Target, a transcriptional regulator from an unclassified Roseovarius (possibly one domain of it): MTDVFHALADPTRRDLLDRLFLDGGLTLSELAEGAPMSRQGVAKHIAILEAANLVTTEWEGRNKRHFLNPVPLTGIVHRWVGKFEDARLDALAEFKTRIEPPEKETKRHG

Starting design, an 87-residue minibinder: PSEEEIRAAFKELGEPMLIHALINLLGIVEGDDGDESDEERREKIRAALQKVNKIKKKKGKPPVSDESIDILVDHFLKKIKEELAAQ

In silico complex, binder last:
């Protein structure tokens, strides 16, 4: 939990996660596009997010693609949303499902 | 606000947008040294929720209403204060 707060303290890291929320599966080069720093600076931020388990990666051919991982946020979700957990738990399940099967249509438009 | 009103505001926010909102709200907690006023915190929370509405607009979805934003701002302010007090 402390690692998550530290990882999210930097607005650049939050912007990188925003981009991964909108478009999962970005390469480091794609993440560096539009960033206010060098590719090496972006790589350092991504390493911090990976260490906090907020970013996971998958290889697609020669491309390492990065994805938002919401798992480290579950404790905060329970504390901040808790009384409304039935609706919120469905949201977490729906988020995982959207990453796997139905997001391809959204990516075509975005 | 009643629990029913808070639940409706979360439903209006939408299941995927909750994760986006939380990412930005947790940055508020880490950046807060305990000296900020409630009004400063409310403005930051409102800004994070307006970011959700910008995304909803891009995706052609209805925004979170002003009434539901106010309900969520009060709810999240309470949670941020609880999180800060637990240090």
């Amino acid at each position: 939990m402390t690692d998550v707060f530290h990882a999210l303290a930097d607005p650049t890291r939050r912007d990188l996660l925003d981009r991964l929320f909108l478009d999962g599966g970005l390469t480091l080069s794609e993440l560096a596009e539009g960033a206010p720093m060098s590719r090496q600076g972006v790589a350092k931020h991504i390493a911090i997010l990976e260490a906090a388990n907020l970013v996971t990666t998958e290889w697609e051919g020669r491309n390492k693609r990065h994805f938002l991982n919401p798992v480290p946020l579950t404790g905060i979700v329970h504390r901040w949303v808790g009384k409304f957990e039935d609706a919120r738990l469905d949201a977490l399940a729906e988020f995982k499902t959207r990453i796997e099967p139905p997001e391809k249509e959204t990516k075509r438009h975005g | 606000p009643s629990e029913e009103e808070i639940r409706a505001a979360f439903k209006e926010l939408g299941e995927p947008m909750l994760i986006h909102a939380l990412i930005n709200l947790l940055g508020i907690v880490e950046g807060d040294d305990g000296d900020e006023s409630d009004e400063e915190r409310r403005e930051k929370i409102r800004a994070a929720l307006q970011k959700v509405n910008k995304i909803k607009k891009k995706k052609g979805k209805p925004p979170v209403s002003d009434e539901s934003i106010d309900i969520l701002v009060d709810h999240f302010l309470k949670k941020i204060k609880e999180e800060l007090a637990a240090q």

The site is mostly helical. The target offers a nonpolar surface that includes Phe5, Leu8, Phe21, Ile76, Val77, Trp80, Val81 and Phe84, along with charged residues such as Asp18, Arg79 and Arg88. Binder helix 2 makes most of the contacts, supported by helices 1, 3 and 4.

All structures and effects here come from computational prediction, not measurement. Each candidate adds binder mutations to the current lead, initially the starting design, and is compared with it.

## Candidate 1

Problem: In helix 2, Pro16 touches target Phe21, Leu18 meets target Val81 and Arg88, and Leu26 sits among target Phe5, Leu8, Ile76 and Trp80. What does P16L+L18M+L26I do?

Solution: The predicted effect is positive, and this becomes the current lead. Leu16 adds target Phe95, Met18 trades target Arg88 for Val77, and Ile26 adds target Val4. Broader nonpolar contact may explain the gain, though no single mutation can be credited.

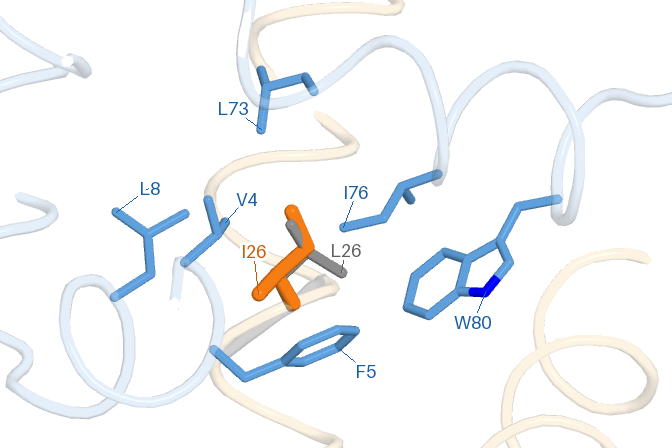
L26I, with the old side chain gray, the new one orange, and target residues including Val4, Phe5 and Trp80 blue. Dashes in these pictures mark polar contacts in a single prediction; the text goes by what most predictions agree on, which may be fewer bonds.

## Candidate 2

Problem: Binder Met18 lies against target Val77 and Val81. What happens on reverting it with M18L?

Solution: The prediction is about level, and Met18 stays. Leucine keeps only target Val81, apparently enough, which suggests the earlier gain owes more to position 16 or 26.

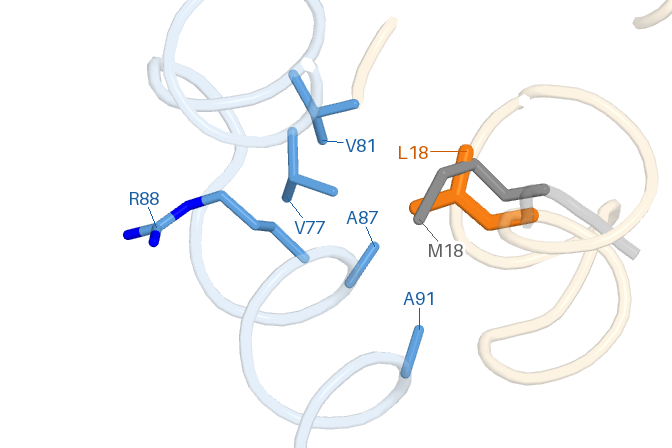
M18L near target Val77, Val81 and Arg88.

## Candidate 3

Problem: Glu30 in helix 2 rests on target Phe5 and Ala9. How does the nonpolar substitution E30M fare?

Solution: The predicted effect is neutral, so it is not kept. Methionine touches the same residues, perhaps finding no further surface to bury.

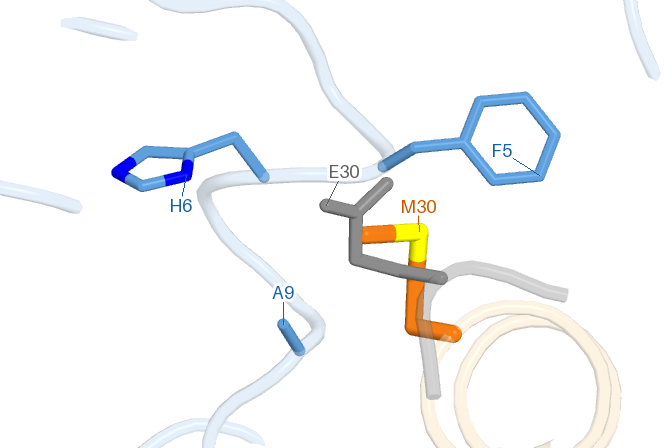
E30M beside target Phe5, His6 and Ala9.

## Candidate 4

Problem: Lys11 in helix 1 has no steady partner. In helix 4, His75 touches target Phe84 and hydrogen-bonds to the target's Trp80 backbone. Binder Glu83 contacts the target at Phe5, by a salt bridge at Arg79 and by a hydrogen bond at Trp80. What follows from K11Y+H75Y+E83Y?

Solution: It comes out behind in the prediction. Tyr11 reaches target Ala87 and Tyr75 adds a bond to the target's Val81 backbone, but Tyr83 loses both polar links, which may outweigh those additions.

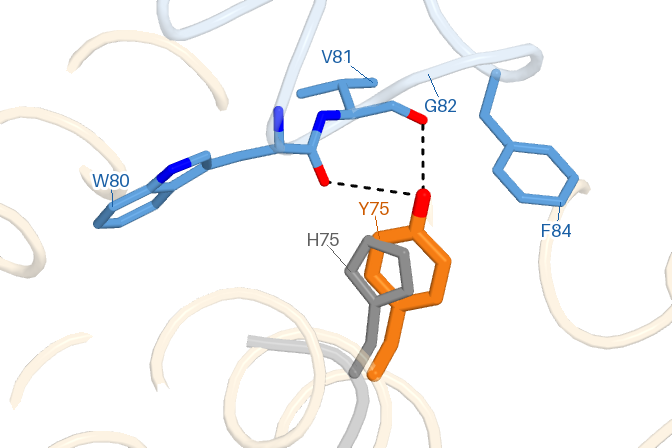
H75Y with target Trp80, Val81 and Phe84.

## Candidate 5

Problem: Binder Lys11 still lacks a partner, while Glu83 engages target Phe5, Arg79 and Trp80. What about K11R+E83R?

Solution: The predicted effect is negative. Arg11 gains a salt bridge to target Asp90, but Arg83 retains only target Phe5. A positive charge probably suits the neighborhood of target Arg79 poorly.

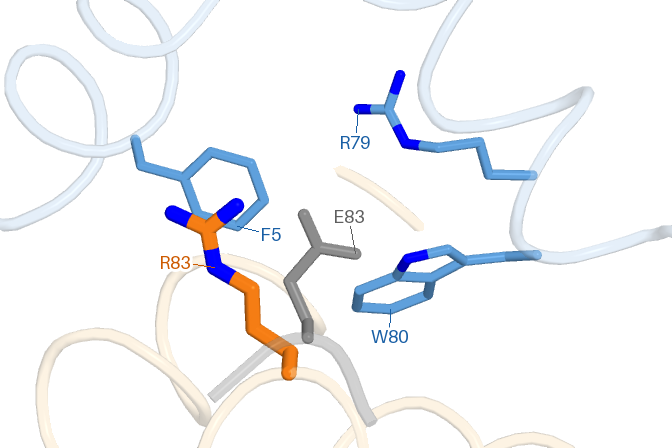
E83R with target Phe5, Arg79 and Trp80.

## Candidate 6

Problem: In helix 2, His20 hydrogen-bonds to target Asp18 and touches target Phe21, while Ile26 contacts the target patch around Val4 and Phe5. Lys79 in helix 4 leans on target Trp80. Where does H20L+I26L+K79P land?

Solution: It comes out far behind in the prediction. Leu20 loses the hydrogen bond and Leu26 loses target Val4. Pro79 still touches target Trp80, but binder Glu83 no longer bonds to that ring. Proline, lacking a backbone NH, may distort helix 4, though its effect is not isolated.

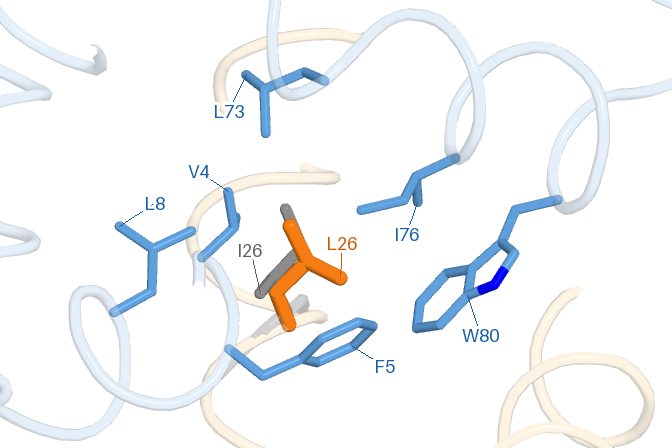
I26L among target Val4, Phe5, Leu8, Ile76 and Trp80.

## Candidate 7

Problem: Ile6 in helix 1 touches target Phe84. What does trimming it with I6V do?

Solution: Essentially nothing changes in the prediction, and Ile6 stays. Valine still reaches the ring, so the extra carbon seems dispensable.

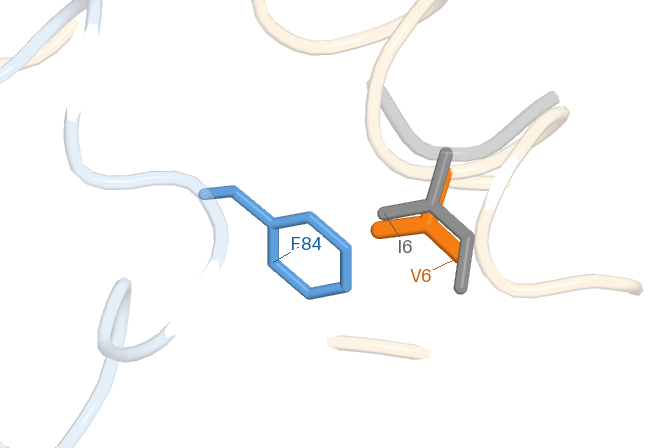
I6V beside target Phe84.

## Candidate 8

Problem: Gly27 in helix 2 only grazes target Leu8 and Arg14, and binder Lys79 lies against target Trp80. How does G27I+K79W fare?

Solution: The predicted effect is strongly negative. The binder cannot be placed reliably on the target, so no contacts explain the result. Either larger side chain might crowd the interface.

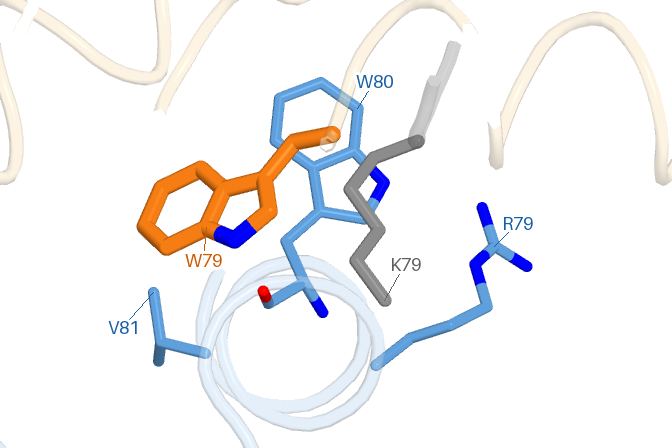
K79W with target Arg79, Trp80 and Val81.

## Candidate 9

Problem: Arg7 in helix 1 rests on target Phe84, and Ile19 in helix 2 meets target Pro70 and Leu92. What comes of R7F+I19V?

Solution: This pair comes out behind in the prediction. Phe7 adds target Ala87, while Val19 exchanges its partners for target Phe95. Lost reach toward the target's Pro70 loop could matter, as could the lost arginine.

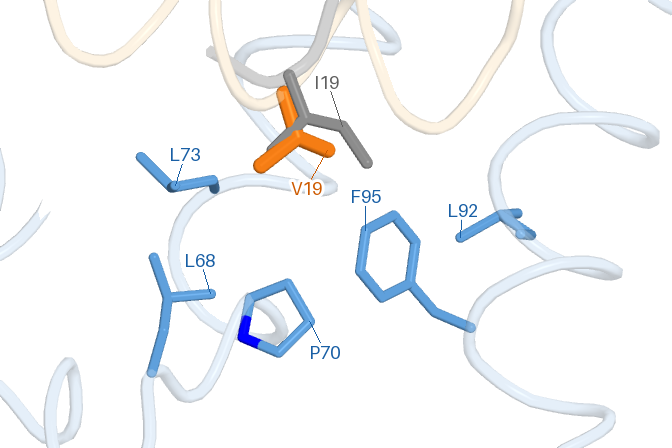
I19V near target Pro70, Leu92 and Phe95.

## Candidate 10

Problem: Binder Leu22, in helix 2, contacts target Val77 and Trp80, and Glu83 engages target Phe5, Arg79 and Trp80. What is the effect of L22F+E83D?

Solution: The predicted effect is negative. Asp83 keeps both polar links but loses target Phe5. Phe22 adds target Ile76 and Val81, while binder Met18 loses target Val77 and Val81. The ring may displace its neighbor, or aspartate may be too short.

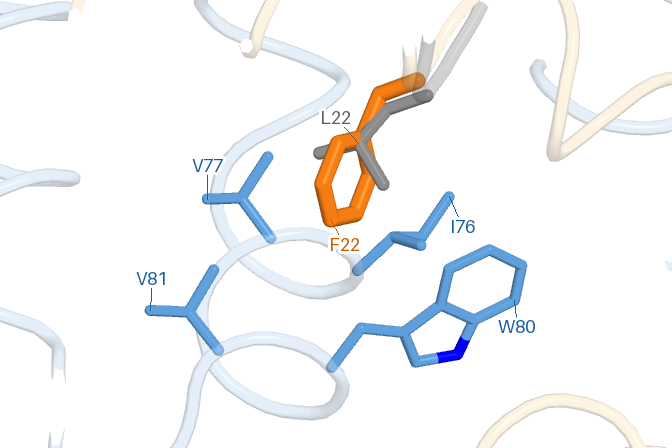
L22F against target Ile76, Val77, Trp80 and Val81.

## Candidate 11

Problem: Binder Glu83 has polar links to target Arg79 and Trp80. What does E83Y do alone?

Solution: It comes out behind in the prediction. Tyrosine lies against target Phe5 and Trp80 without the salt bridge or hydrogen bond. Those links appear valuable, and their loss could also account for candidate 4.

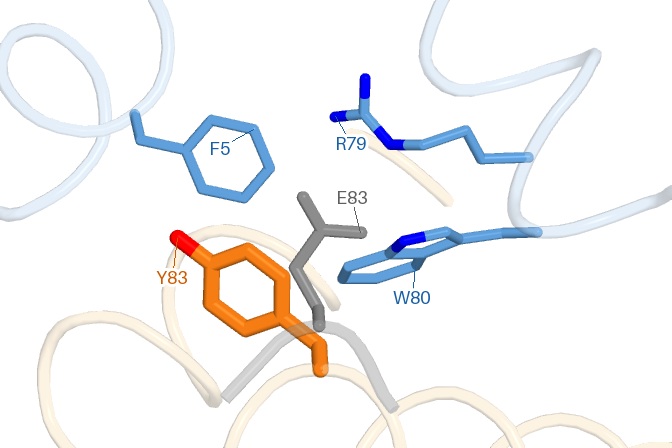
E83Y with target Phe5, Arg79 and Trp80.

## Candidate 12

Problem: Glu3 in helix 1 forms a salt bridge with target Lys83 and touches target Phe84. What if E3Q removes the charge?

Solution: The predicted effect is neutral, and Glu3 stays. Glutamine keeps only target Phe84. This salt bridge seems to contribute little, perhaps because water competes for it.

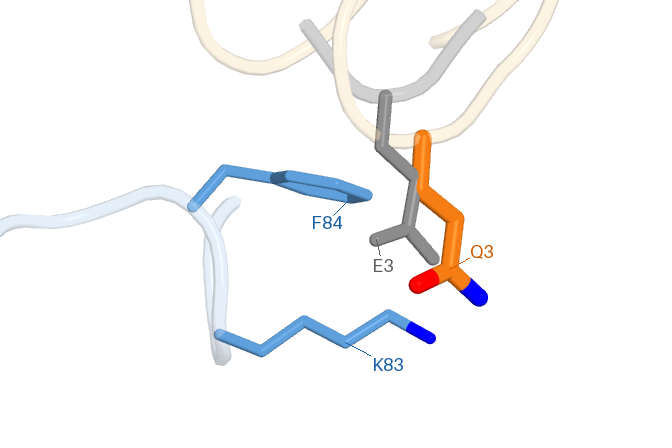
E3Q beside target Lys83 and Phe84.

## Candidate 13

Problem: In helix 2, His20 and Asn24 both hydrogen-bond to target Asp18, and His20 also touches target Phe21. How does H20L+N24H fare?

Solution: It comes out ahead in the prediction and becomes the current lead. Leu20 lies against target Asp18 and Phe21. His24 keeps a bond to that aspartate and, along with binder Ile23, now touches target Arg14. The pair plausibly improves packing while keeping the acid partnered. H20L also appears in candidate 6, so a losing combination need not condemn each member.

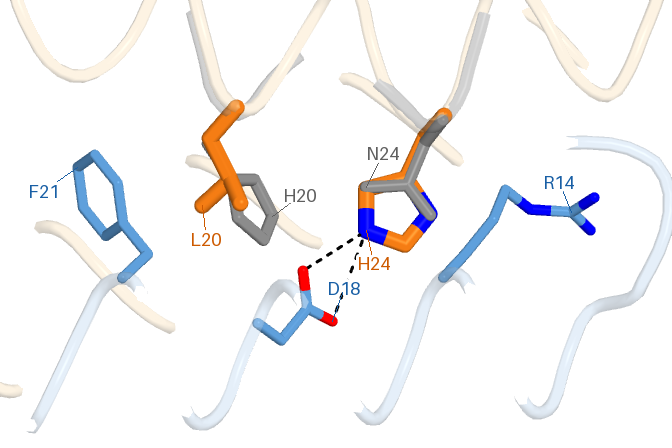
H20L+N24H with target Arg14, Asp18 and Phe21.

## Candidate 14

Problem: Glu15 in helix 2 touches target Ala87, Asp90 and Ala91, close to the like charges of target Asp90 and Glu94. Binder Ile19 meets target Pro70. What does E15H+I19N do?

Solution: The prediction is roughly unchanged, and neither mutation is kept. His15 shifts to target Arg88, Asn19 touches target Pro70 and Leu73, and binder Leu16 loses target Phe95. Relief of repulsion may offset the loss of nonpolar contact.

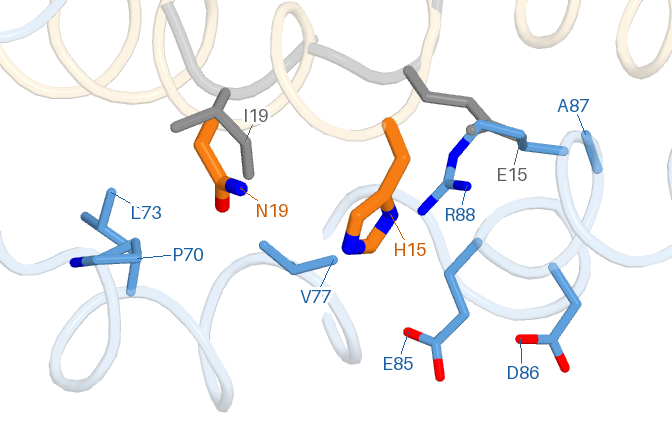
E15H+I19N near target Pro70, Leu73 and Arg88.

## Candidate 15

Problem: Binder Glu15 still sits near target Asp90 and Glu94. What happens with E15L?

Solution: Here the predicted effect is negative. Leu15 touches target Arg88, and binder Ile26 loses target Trp80. Removing the like charge is evidently not enough, and this charged region may prefer a polar side chain.

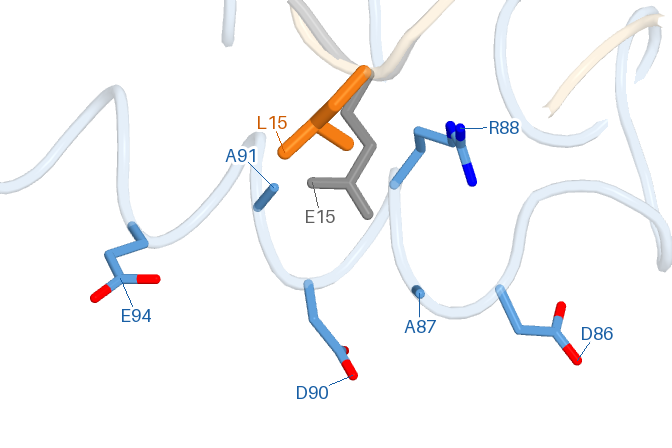
E15L near target Arg88, Asp90 and Glu94.

## Candidate 16

Problem: Binder Leu22 now contacts target Ile76, Val77 and Trp80. Where does the smaller, more polar L22T land?

Solution: It comes out ahead in the prediction and is the new current lead. Threonine keeps the same partners, so local contacts do not explain the gain. Its size may let the binder settle differently: binder Glu15 leaves target Asp90 and forms a salt bridge with target Arg88, while binder Phe76 and Ile80 lose target Trp80.

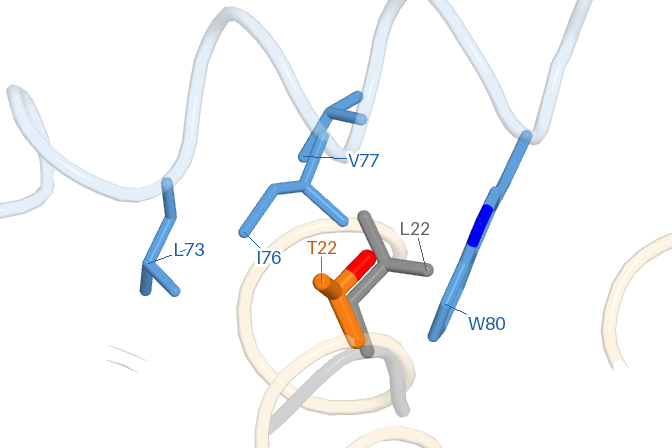
L22T against target Ile76, Val77 and Trp80.

## Candidate 17

Problem: Binder Arg7 rests on target Phe84, Glu15 pairs with target Arg88, and Leu25 in helix 2 touches target Trp80. What follows from R7Q+E15D+L25Y?

Solution: The predicted effect is negative, by a large margin. Each new residue keeps its neighbor, but Asp15 loses the salt bridge. Binder His24, Ile26 and Val29 also lose target Arg14, Trp80 and Phe5, respectively. The shorter acid or bulkier tyrosine may unseat helix 2, though no mutation is isolated.

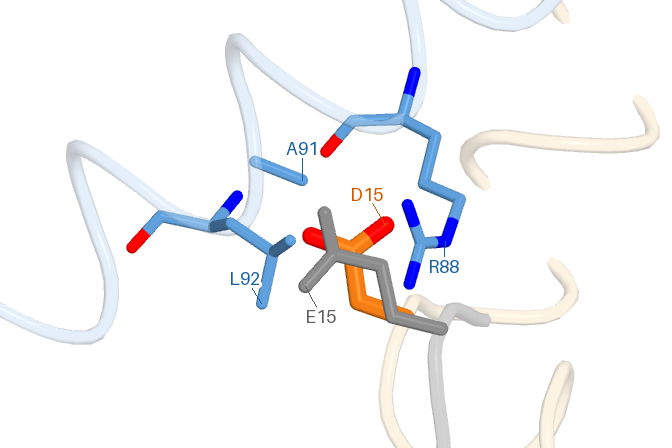
E15D near target Arg88, Ala91 and Leu92.

## The final design and what the target wants

Candidate 16 is the overall best and comes out far ahead of the start in the prediction, with a confidently modelled interface. It carries P16L+L18M+H20L+L22T+N24H+L26I.

Final sequence: PSEEEIRAAFKELGELMMILATIHLIGIVEGDDGDESDEERREKIRAALQKVNKIKKKKGKPPVSDESIDILVDHFLKKIKEELAAQ

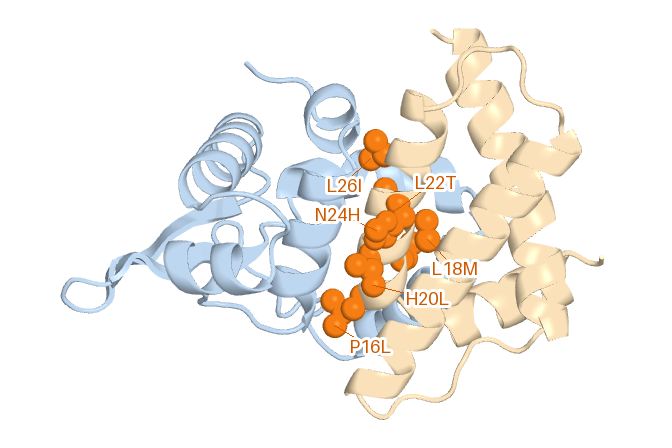
The final complex, with the target pale blue, the binder pale orange, and side chains that differ from the start as orange spheres.

The predictions favor a helix 2 that covers the target's nonpolar surface with moderately sized side chains: methionine or leucine at 18, isoleucine at 19, 23 and 26, and compact threonine at 22. They favor binder Leu20 and His24 together against target Arg14, Asp18 and Phe21. Glutamate suits position 83, where it links target Arg79 and Trp80, and position 15, where it can reach target Arg88. Binder Phe10 and His75 cover target Phe84, while positions 3, 6 and 30 tolerate the changes tried.

The clearest things to avoid are tyrosine at 83 and leucine at 15, each predicted to be unfavorable alone. With less certainty, since they appear only in combinations, the predictions also disfavor arginine at 83, aspartate at 15 or 83, added bulk at 22, 25 or 27, and proline or tryptophan at 79.